Biochemist: The target is a PaaI family thioesterase from Actinomycetota, and the sequence may be one domain of it.
Target sequence: MADDATVPVPSAPGAGAGRPTEDGAGEPTPTEGPRGFDGITSFIGMRWEDPQTIRLAIRPELINRGGLLSGVVTYALVDYCMGSTLWAQTSEAEHIATISISINYIQTAVEGEIVCRTELDRRNRSVGILKSEIHHEDGRLMVTAIGSYSIFPARRRLR
Starting binder, a 65-residue minibinder: MEELSEEFRRAIEIIRKYVERLGMRLAQLSEEFAMVKLRGKLYTILDPESLSEFLKVFEEALREQ

A model of the two together, with the target as the first chain:
């Protein structure tokens, strides 16, 4: 079976991890699983409440060697939440991809539920700036983040 | 009781077949959450009620084509 798993667009694969899976986009998403979404959301257990809000129940599989919730998990929450937030606030004519995410790990947790909330801070025609926070169910602030995303035309060719 | 995910999955499979015909954009984010853009509006599908509500809009759009 021929595959194009080689991903020649460096920004798209990393950027794609945080955005919704889209049908027929100009940027290929060859890592969509057979179910139309990637396995990272399933493994981590991300549960969207709305496009700007993801909840996660901390499980033992998500705890790092130091006995704390892994920063990779909270990074993933931010990335996916920013992607869904921006996608929801773009038109049918627009695709998105991650440019960069800056994340601050403030404190962590070992149990309970956490919530990532994201807002689109501002955008122009080609770039969106997003802000995220992760809080524990007890109210503690765990993570703050700022991200930038490219916004570009969905249609690659006329006809 | 079975999770919503099987009913959700079957519905998404049907909706996906008509993405190009209706000019929709569909993003499935998890086993239980998807977003659809149809005729300039955003619909979120996350429970049986939101799925039922979207399917009514979906069927209406199909009838109008």
């Amino acid at each position: 079976m021929a595959d194009d798993a080689t991903v020649p667009v460096p920004s798209a694969p990393g950027a794609g991890a945080g955005r919704p899976t889209e049908d027929g986009a100009g940027e290929p998403t060859p890592t969509e699983g057979p179910r139309g979404f990637d396995g990272i959301t399933s493994f981590i257990g991300m549960r969207w409440e709305d496009p700007q809000t993801i909840r996660l129940a901390i499980r033992p599989e998500l705890i790092n060697r130091g006995g704390l919730l892994s920063g990779v998990v909270t990074y993933a929450l931010v990335d996916y939440c920013m992607g869904s937030t921006l996608w929801a606030q773009t038109s049918e004519a627009e695709h998105i991809a991650t440019i960069s995410i800056s994340i601050n790990y403030i404190q962590t947790a070992v149990e309970g539920e956490i919530v990532c909330r994201t807002e689109l801070d501002r955008r122009n025609r080609s770039v969106g700036i997003l802000k995220s926070e992760i809080h524990h169910e007890d109210g503690r602030l765990m993570v703050t983040a700022i991200g930038s995303y490219s916004i570009f035309p969905a249609r690659r060719r006329l006809r | 009781m079975e999770e919503l995910s099987e009913e959700f999955r079957r519905a998404i499979e049907i909706i996906r077949k008509y993405v190009e015909r209706l000019g929709m954009r569909l993003a499935q984010l998890s086993e239980e959450f998807a977003m659809v853009k149809l005729r300039g509006k955003l619909y979120t599908i996350l429970d049986p009620e939101s799925l039922s509500e979207f399917l009514k809009v979906f069927e209406e759009a199909l009838r109008e084509q």
Every structure and every verdict here is computed from predicted interface quality, and nothing has been confirmed by experiment.

The first design carries p.Leu29Phe/p.Glu31Asp/p.Leu38Met/p.Arg39Met. In the starting binder, loop residue Leu29 lies against target Trp48, and Glu31 forms a salt bridge with target Arg35 and touches target Phe37. Leu38 and Arg39 only graze target Glu92. What do these edits do to the interaction?

Structural biologist: They are predicted to loosen it severely, so the starting binder stays the running best. The model can't place this variant with confidence, so its contacts can't be read. Losing Arg39's positive charge near an acidic target residue may hurt, but four edits came together and none can be singled out.

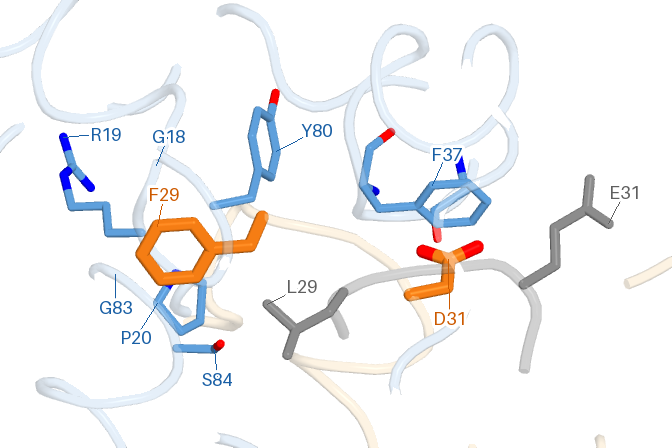
p.Leu29Phe/p.Glu31Asp laid onto the earlier design's pose, with old side chains gray, new ones orange and target residues, including Arg35, Phe37 and Ser84, blue. These views use one predicted model apiece and draw its polar contacts as dashes; the description keeps to bonds found in a majority of the models.

Biochemist: Next is p.Leu38Tyr alone, on strand 2, where Leu38 only brushes target Glu92. If we introduced it, should we expect the binder to improve?

Structural biologist: No, expect no meaningful change; the running best stays. Tyr38 gains a hydrogen bond from its own backbone to target Glu92, and Lys37 gains one to the backbone of target Ser91, but binder Arg25 loses its contact with target Trp87. These gains and losses may roughly cancel.

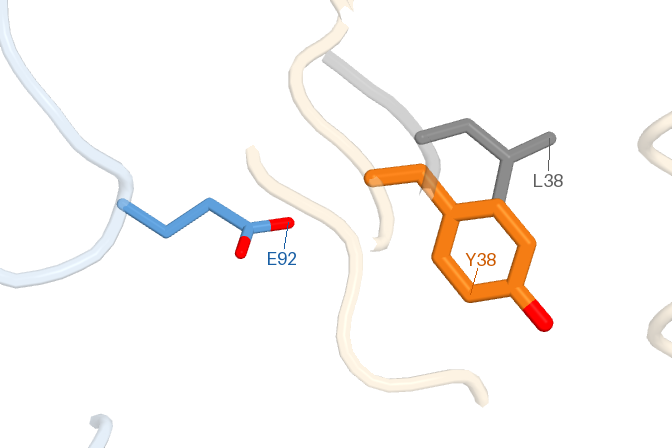
p.Leu38Tyr beside target Glu92.

Biochemist: Now p.Leu29Pro, replacing the loop leucine that sits against target Trp48. Would you expect it to destabilise the complex?

Structural biologist: No, the complex is likely stabilised, and by a large margin. This becomes the running best. Pro29 keeps the Trp48 contact and its backbone now hydrogen-bonds to target Thr41, while binder Met35 gives up target Ala88. Proline's rigidity probably helps hold the loop in a suitable shape.

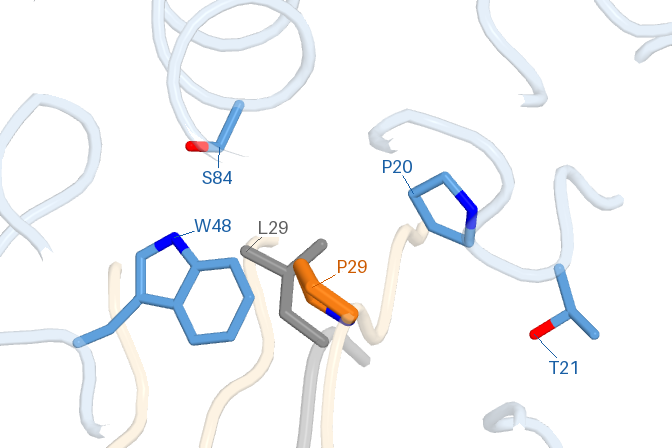
p.Leu29Pro near target Pro20, Thr21, Trp48 and Ser84.

Biochemist: The next design has p.Arg9Asn, on helix 1, where Arg9 makes slight contact with target Arg35. Were the binder to carry it, how would it fare against the running best?

Structural biologist: Likely worse, so the edit is dropped. Asn9 has no steady contact with the target, and the predicted pose shifts, bringing binder Leu46 against target Glu49. Asparagine is shorter and uncharged, but the contact lost was faint, so it explains the decline only in part.

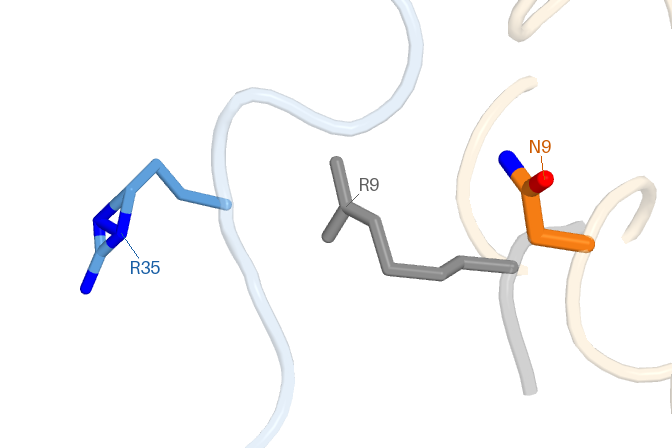
p.Arg9Asn near target Arg35.

Biochemist: Then p.Gln28Val/p.Leu38Tyr/p.Leu46Lys. Gln28 lightly touches target Arg35, Gly36 and Phe37; Leu38 grazes target Glu92; Leu46, in a loop, grazes target Glu49. Should this set be avoided?

Structural biologist: No, it is predicted to boost binding, and all three edits are carried forward. Lys46 now hydrogen-bonds to the backbone of target Glu49, and a positive charge plausibly suits that acidic residue. Val28 keeps only a light touch on Phe37, and Tyr38 still just grazes Glu92. The pose shifts as well, so the credit can't be divided.

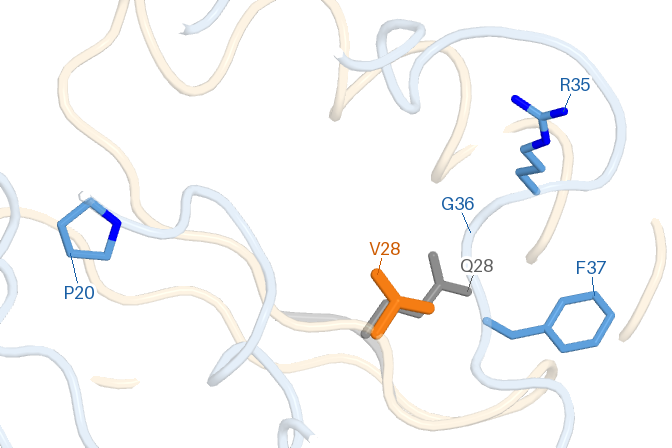
p.Gln28Val near target Pro20, Arg35, Gly36 and Phe37.

Biochemist: Next comes p.Glu13Ala/p.Val28Leu/p.Lys37Met/p.Tyr38Arg. Glu13 touches nothing on the target, while Val28 and Tyr38 lightly touch target Phe37 and Glu92. Lys37, on strand 2, hydrogen-bonds to Thr90 and to the backbone of Trp87, Thr90 and Ser91, all on the target, and lies against Glu92. What does the set do to the interaction?

Structural biologist: It is predicted to loosen it badly, and the running best stands. The variant has no trustworthy pose. Methionine can't replace lysine's charge or its hydrogen bonds, which is a likely contributor, though the edits weren't separated.

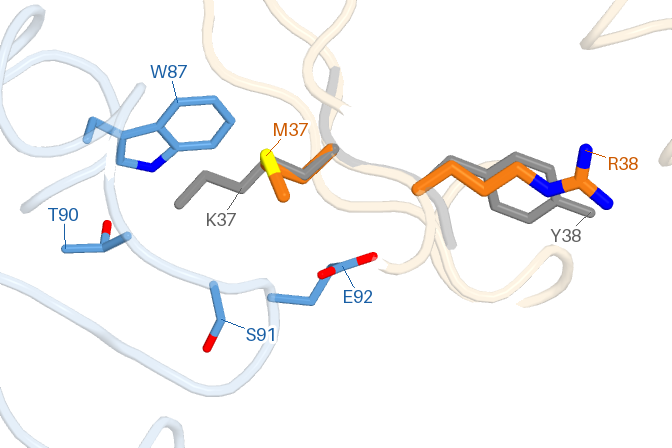
p.Lys37Met/p.Tyr38Arg laid onto the earlier design's pose, near target Trp87, Thr90, Ser91 and Glu92.

Biochemist: Consider p.Arg16Met/p.Lys17Tyr/p.Met35Glu/p.Lys46Asn. Arg16, on helix 1, meets target Pro30, and Lys17 meets nothing. Met35, on strand 2, nestles among target Pro13, Pro51, Ser84 and Trp87, and Lys46 bonds to the backbone of target Glu49. Should we expect improvement?

Structural biologist: No, expect a steep decline; nothing is carried forward. The model isn't sure of the pose. Glu35 would put a negative charge among mostly nonpolar neighbors, a plausible cause, but the other three edits may share the blame.

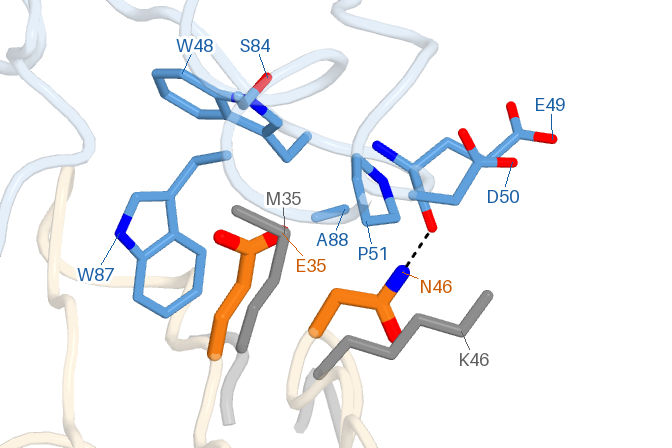
p.Met35Glu/p.Lys46Asn near target residues including Glu49, Pro51, Ser84 and Trp87.

Biochemist: Another set touches Met35: p.Glu13Ala/p.Arg16Tyr/p.Met35Ala/p.Leu42Arg. Glu13 is free of the target, Arg16 and Met35 have the contacts just described, and Leu42, on strand 3, rests on target Ala88. Would this destabilise the complex?

Structural biologist: Yes, the complex is likely destabilised, and strongly. The running best is unchanged. Again the pose is too uncertain to read. Alanine fills less space than methionine, and Arg42 brings charge to a small nonpolar residue; either could contribute.

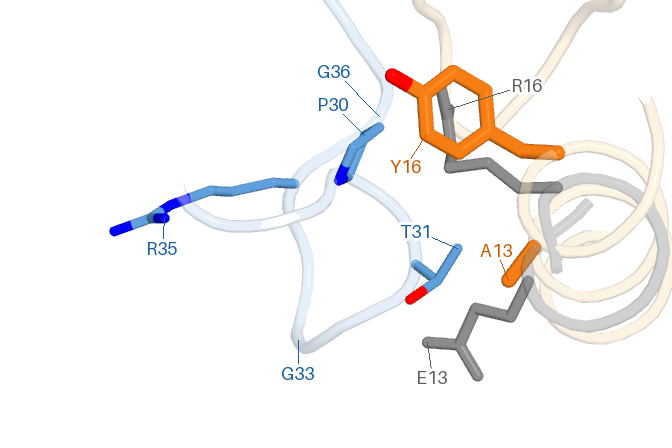
p.Glu13Ala/p.Arg16Tyr laid onto the earlier design's pose, near target Pro30, Thr31, Gly33, Arg35 and Gly36.

Biochemist: Now p.Lys37Ile/p.Gly40His. Lys37 has its hydrogen bonds to target Trp87, Thr90 and Ser91, and Gly40's backbone bonds to target Glu92. How would the binder fare relative to the running best?

Structural biologist: Likely far worse, so neither edit is kept. No reliable pose emerges. Isoleucine, like methionine, has no charge and can't form lysine's hydrogen bonds, though His40 may also do harm.

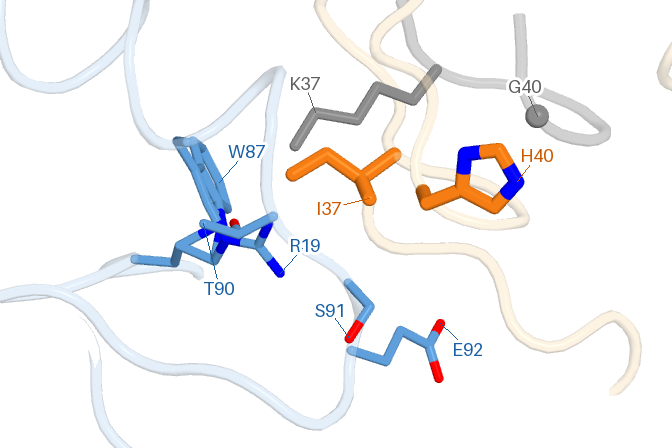
p.Lys37Ile/p.Gly40His near target Arg19, Trp87, Thr90, Ser91 and Glu92.

Biochemist: The following design has p.Glu3Thr/p.Ala27Asn/p.Glu31Asp/p.Gln65Ala. Ala27, on strand 1, touches target Pro13 and Trp87, and Glu31 touches target Phe37. Residues 3 and 65 are clear of the target. Should these be avoided?

Structural biologist: No, the set is predicted to improve binding, and all four edits join the running best. Asn27 keeps Trp87 but loses Pro13, and Asp31 keeps Phe37. The contacts don't explain the gain. Asp31 also appeared in the first failed set, so it evidently need not be harmful.

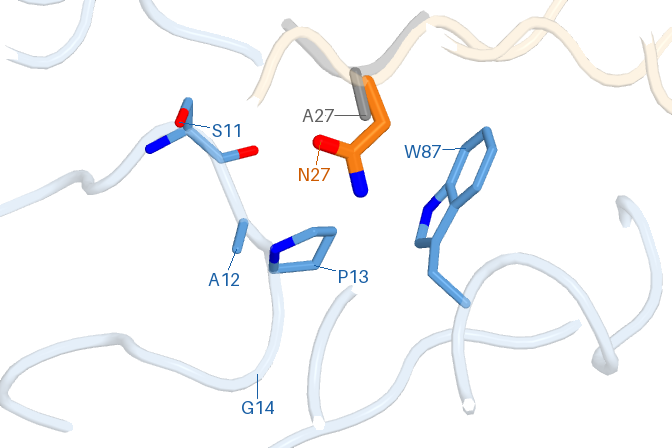
p.Ala27Asn near target Ser11, Ala12, Pro13, Gly14 and Trp87.

Biochemist: Next, p.Glu20Asp/p.Arg25Val/p.Pro29Leu/p.Glu49Lys. Binder residues 20 and 49 don't meet the target. Arg25, on strand 1, lies against target Trp87 and Glu92 and hydrogen-bonds to His95 and the backbone of Glu92. Pro29 holds target Thr41 and Trp48. What happens to the interaction?

Structural biologist: Nothing notable is predicted; the interaction holds, and the running best stays. Val25 keeps only Glu92, Leu29 retains both of proline's contacts, and binder Phe8 and Arg9 lose target Phe37 as the pose shifts. The contacts suggest a loss that the verdict doesn't show, so offsetting effects are possible.

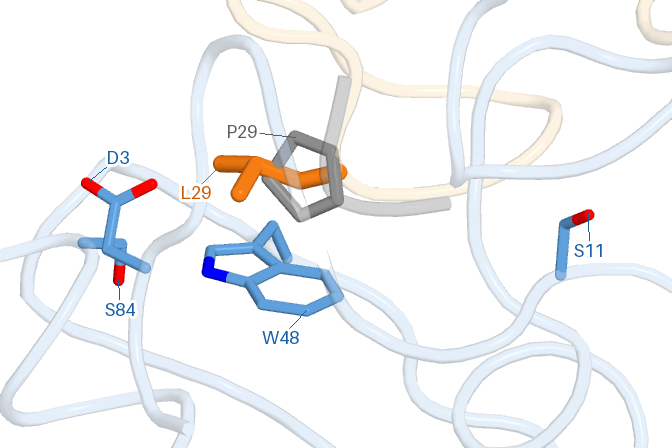
p.Pro29Leu near target Asp3, Ser11, Trp48 and Ser84.

Biochemist: Then p.Arg25Asn/p.Val36Ala/p.Leu42Ile. Arg25 has the contacts just listed, Val36 skims target Trp87, and Leu42 sits on target Ala88. Should we expect improvement?

Structural biologist: No, expect a decline; the running best remains. Asn25 loses the His95 bond but keeps its other contacts, and Ala36 and Ile42 touch what their predecessors touched. The lost bond may matter, yet Val25 lost it too without a net penalty, so the contacts don't settle the cause.

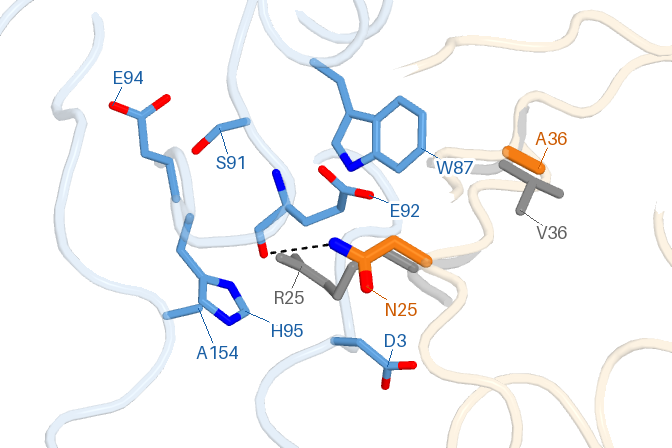
p.Arg25Asn/p.Val36Ala near target residues including Trp87, Glu92 and His95.

Biochemist: Now p.Ile12Met/p.Pro29Arg/p.Glu32Met/p.Phe33Leu. Ile12, on helix 1, meets target Phe37; Pro29 holds Thr41 and Trp48; Glu32 grazes target Arg47; and Phe33, on strand 2, covers target Trp48, Asp50 and Pro51. Would this destabilise the complex?

Structural biologist: Yes, the complex is likely much less stable, and the set is dropped. Arg29 bonds to the backbone of target Tyr80, but Met12 and Met32 lose steady contact, and Leu33 keeps only Trp48. The pose also shifts, costing other helix 1 contacts with Phe37. Leucine lacks phenylalanine's aromatic ring, which may be part of the cause.

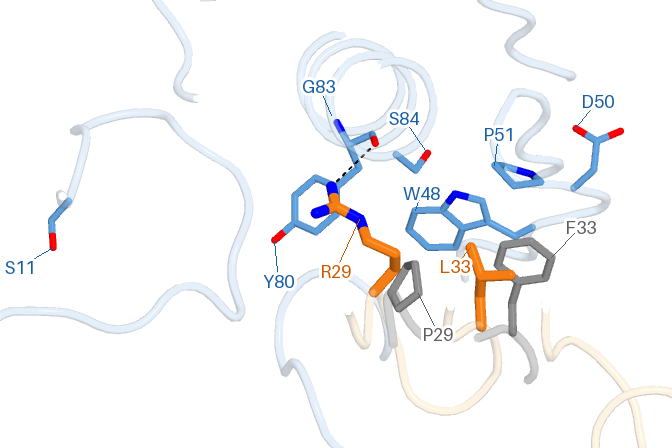
p.Pro29Arg/p.Phe33Leu near target residues including Trp48, Asp50, Pro51 and Tyr80.

Biochemist: The next pair is p.Phe8Met/p.Leu26Phe. Phe8, on helix 1, lies against target Phe37, and Leu26, on strand 1, skims target Trp87. How would it fare against the running best?

Structural biologist: Likely worse, so it isn't kept. Met8 loses its steady hold, Arg9 also leaves Phe37, and Phe26 still only skims Trp87. Losing an aromatic partner for Phe37 is a reasonable explanation, though the pair wasn't split.

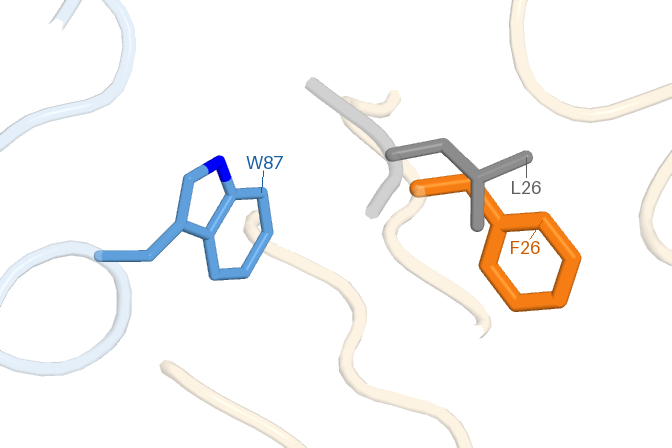
p.Leu26Phe near target Trp87.

Biochemist: Next is p.Ile14Val/p.Arg25Val/p.Ser30Asn/p.Asp31Pro. Ile14 is off the target, Arg25 is as before, Ser30 touches target Trp48, and Asp31 touches target Phe37. Should it be avoided?

Structural biologist: Yes, binding is predicted to drop sharply, and the running best stands. Val25 loses arginine's hydrogen bonds, while Asn30 gains one to the backbone of target Met46, and Pro31 keeps Phe37. Proline may strain the loop here, but the contacts can't prove it.

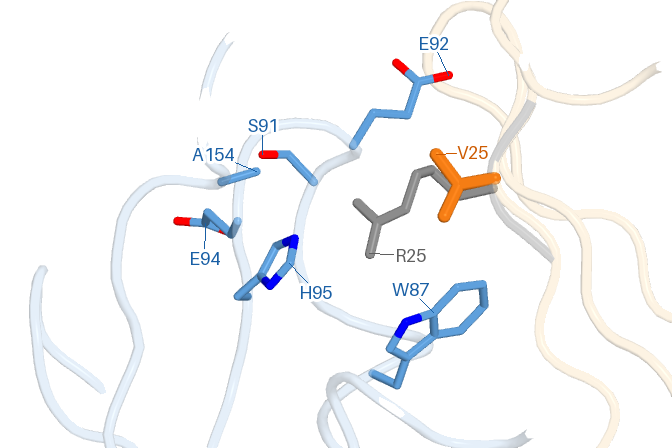
p.Arg25Val near target residues including Trp87, Glu92 and His95.

Biochemist: What about p.Arg25Phe/p.Leu26Tyr/p.Lys37Arg? Arg25 and Lys37 have their usual hydrogen bonds, and Leu26 skims target Trp87. What does the set do?

Structural biologist: It is predicted to loosen the interaction greatly; no edit is adopted. Phe25 keeps only Glu92. Arg37 still bonds to the backbone of Trp87 and Thr90 but not Ser91, and the backbone bonds from binder Arg39 and Gly40 to Glu92 vanish as the pose shifts. Arginine's larger size may fit less well, so positive charge alone may not be enough at 37.

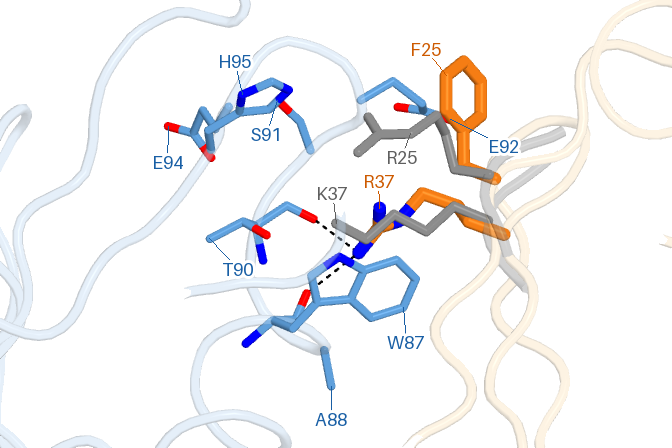
p.Arg25Phe/p.Lys37Arg near target residues including Trp87, Thr90, Ser91 and Glu92.

Biochemist: Then p.Asn27Asp/p.Asp31Pro/p.Phe33Gln. Asn27 touches target Trp87, Asp31 touches Phe37, and Phe33 covers Trp48, Asp50 and Pro51. Should we expect improvement?

Structural biologist: No, expect a large decline, with the running best unchanged. Asp27 keeps Trp87, and Pro31 keeps Phe37 and adds target Ser42. Gln33 bonds to the backbone of Trp48 but loses Asp50 and Pro51. Swapping an aromatic side chain for a polar one probably costs nonpolar contact, although Pro31 could be equally to blame.

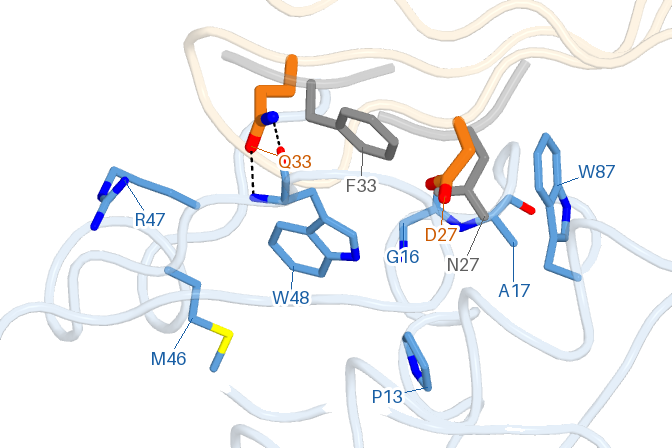
p.Asn27Asp/p.Phe33Gln near target residues including Pro13, Arg47, Trp48 and Trp87.

Biochemist: Here is a single edit, p.Lys37Phe, at the lysine that bonds with target Trp87, Thr90 and Ser91. Would it destabilise the complex?

Structural biologist: Yes, the complex is likely destabilised, and heavily; the running best keeps Lys37. The pose can't be trusted, but here the loss belongs to this position alone. Phenylalanine has neither the charge nor the hydrogen bonds, the likely reason.

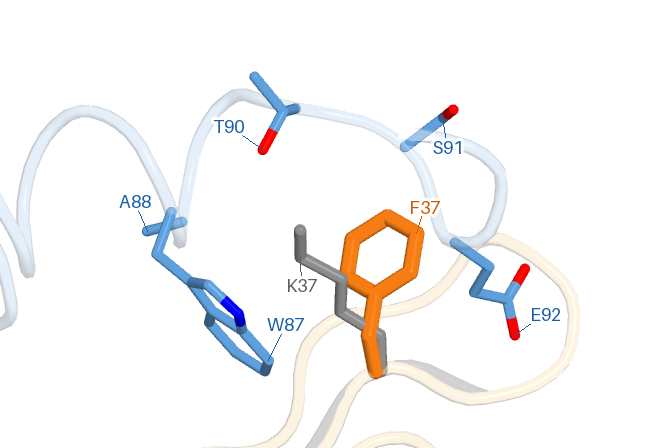
p.Lys37Phe laid onto the earlier design's pose, near target Trp87, Ala88, Thr90, Ser91 and Glu92.

Biochemist: Now p.Leu4Tyr/p.Lys17Arg, both on helix 1 and neither in steady contact with the target. How would the binder fare?

Structural biologist: Likely better than the running best, so both edits are carried forward. Neither new residue reaches the target, so the contacts offer no explanation.

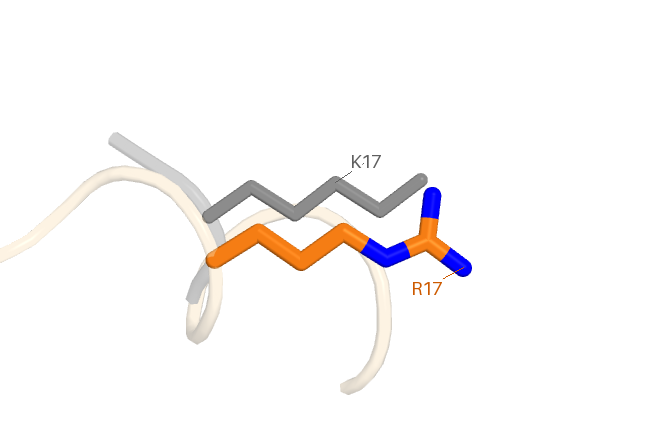
p.Lys17Arg on helix 1, with no target residue close enough to be drawn.

Biochemist: Which design comes out on top overall?

Structural biologist: That one. It is predicted to be far better than the starting binder, with a confidently modelled interface.
Final binder: METYSEEFRRAIEIIRRYVERLGMRLNVPSDEFAMVKYRGKLYTIKDPESLSEFLKVFEEALREA

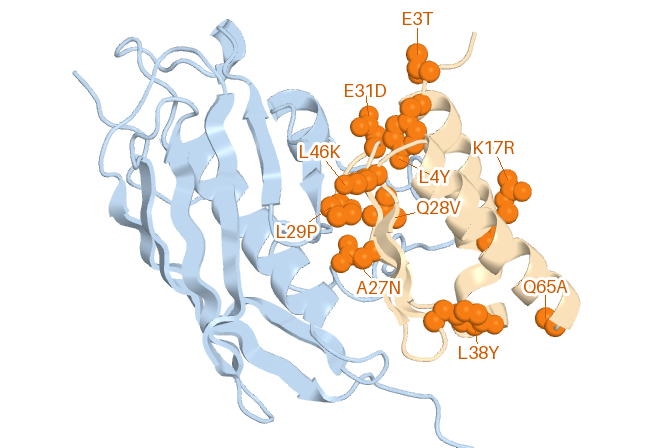
The whole final complex, target pale blue and binder pale orange, with side chains that differ from the start as orange spheres.

Biochemist: So what does this target want from a binder?

Structural biologist: The predictions favor lysine at 37 above all: Phe alone is heavily penalized, and Met, Ile and even Arg appear only in sets that fall far. Around it, the backbones of binder residues 38 to 40 meet target Glu92, and Tyr38 is tolerated.

Nonpolar side chains suit the middle of the interface. Keep Phe33 over target Trp48 and Pro51, Met35 near Pro51 and Trp87, and Leu42 on Ala88. Avoid Glu or Ala at 35, and Leu or Gln at 33, with the caution that all were tested in company. On helix 1, Phe8 and Ile12 face target Phe37, and Arg9 is worth keeping, since Asn9 alone does worse.

In the loops, Pro29 gives a large predicted gain over leucine by itself, though a later set returning to leucine came out even. Asp31 is acceptable, while proline there appears only in sets that fall far. Lys46 beside target Glu49 looks favorable but was never isolated. Arg25 is less clear: Val was neutral in one set and part of a steep decline in another. Finally, edits away from the interface can matter too, for reasons the contacts don't reveal.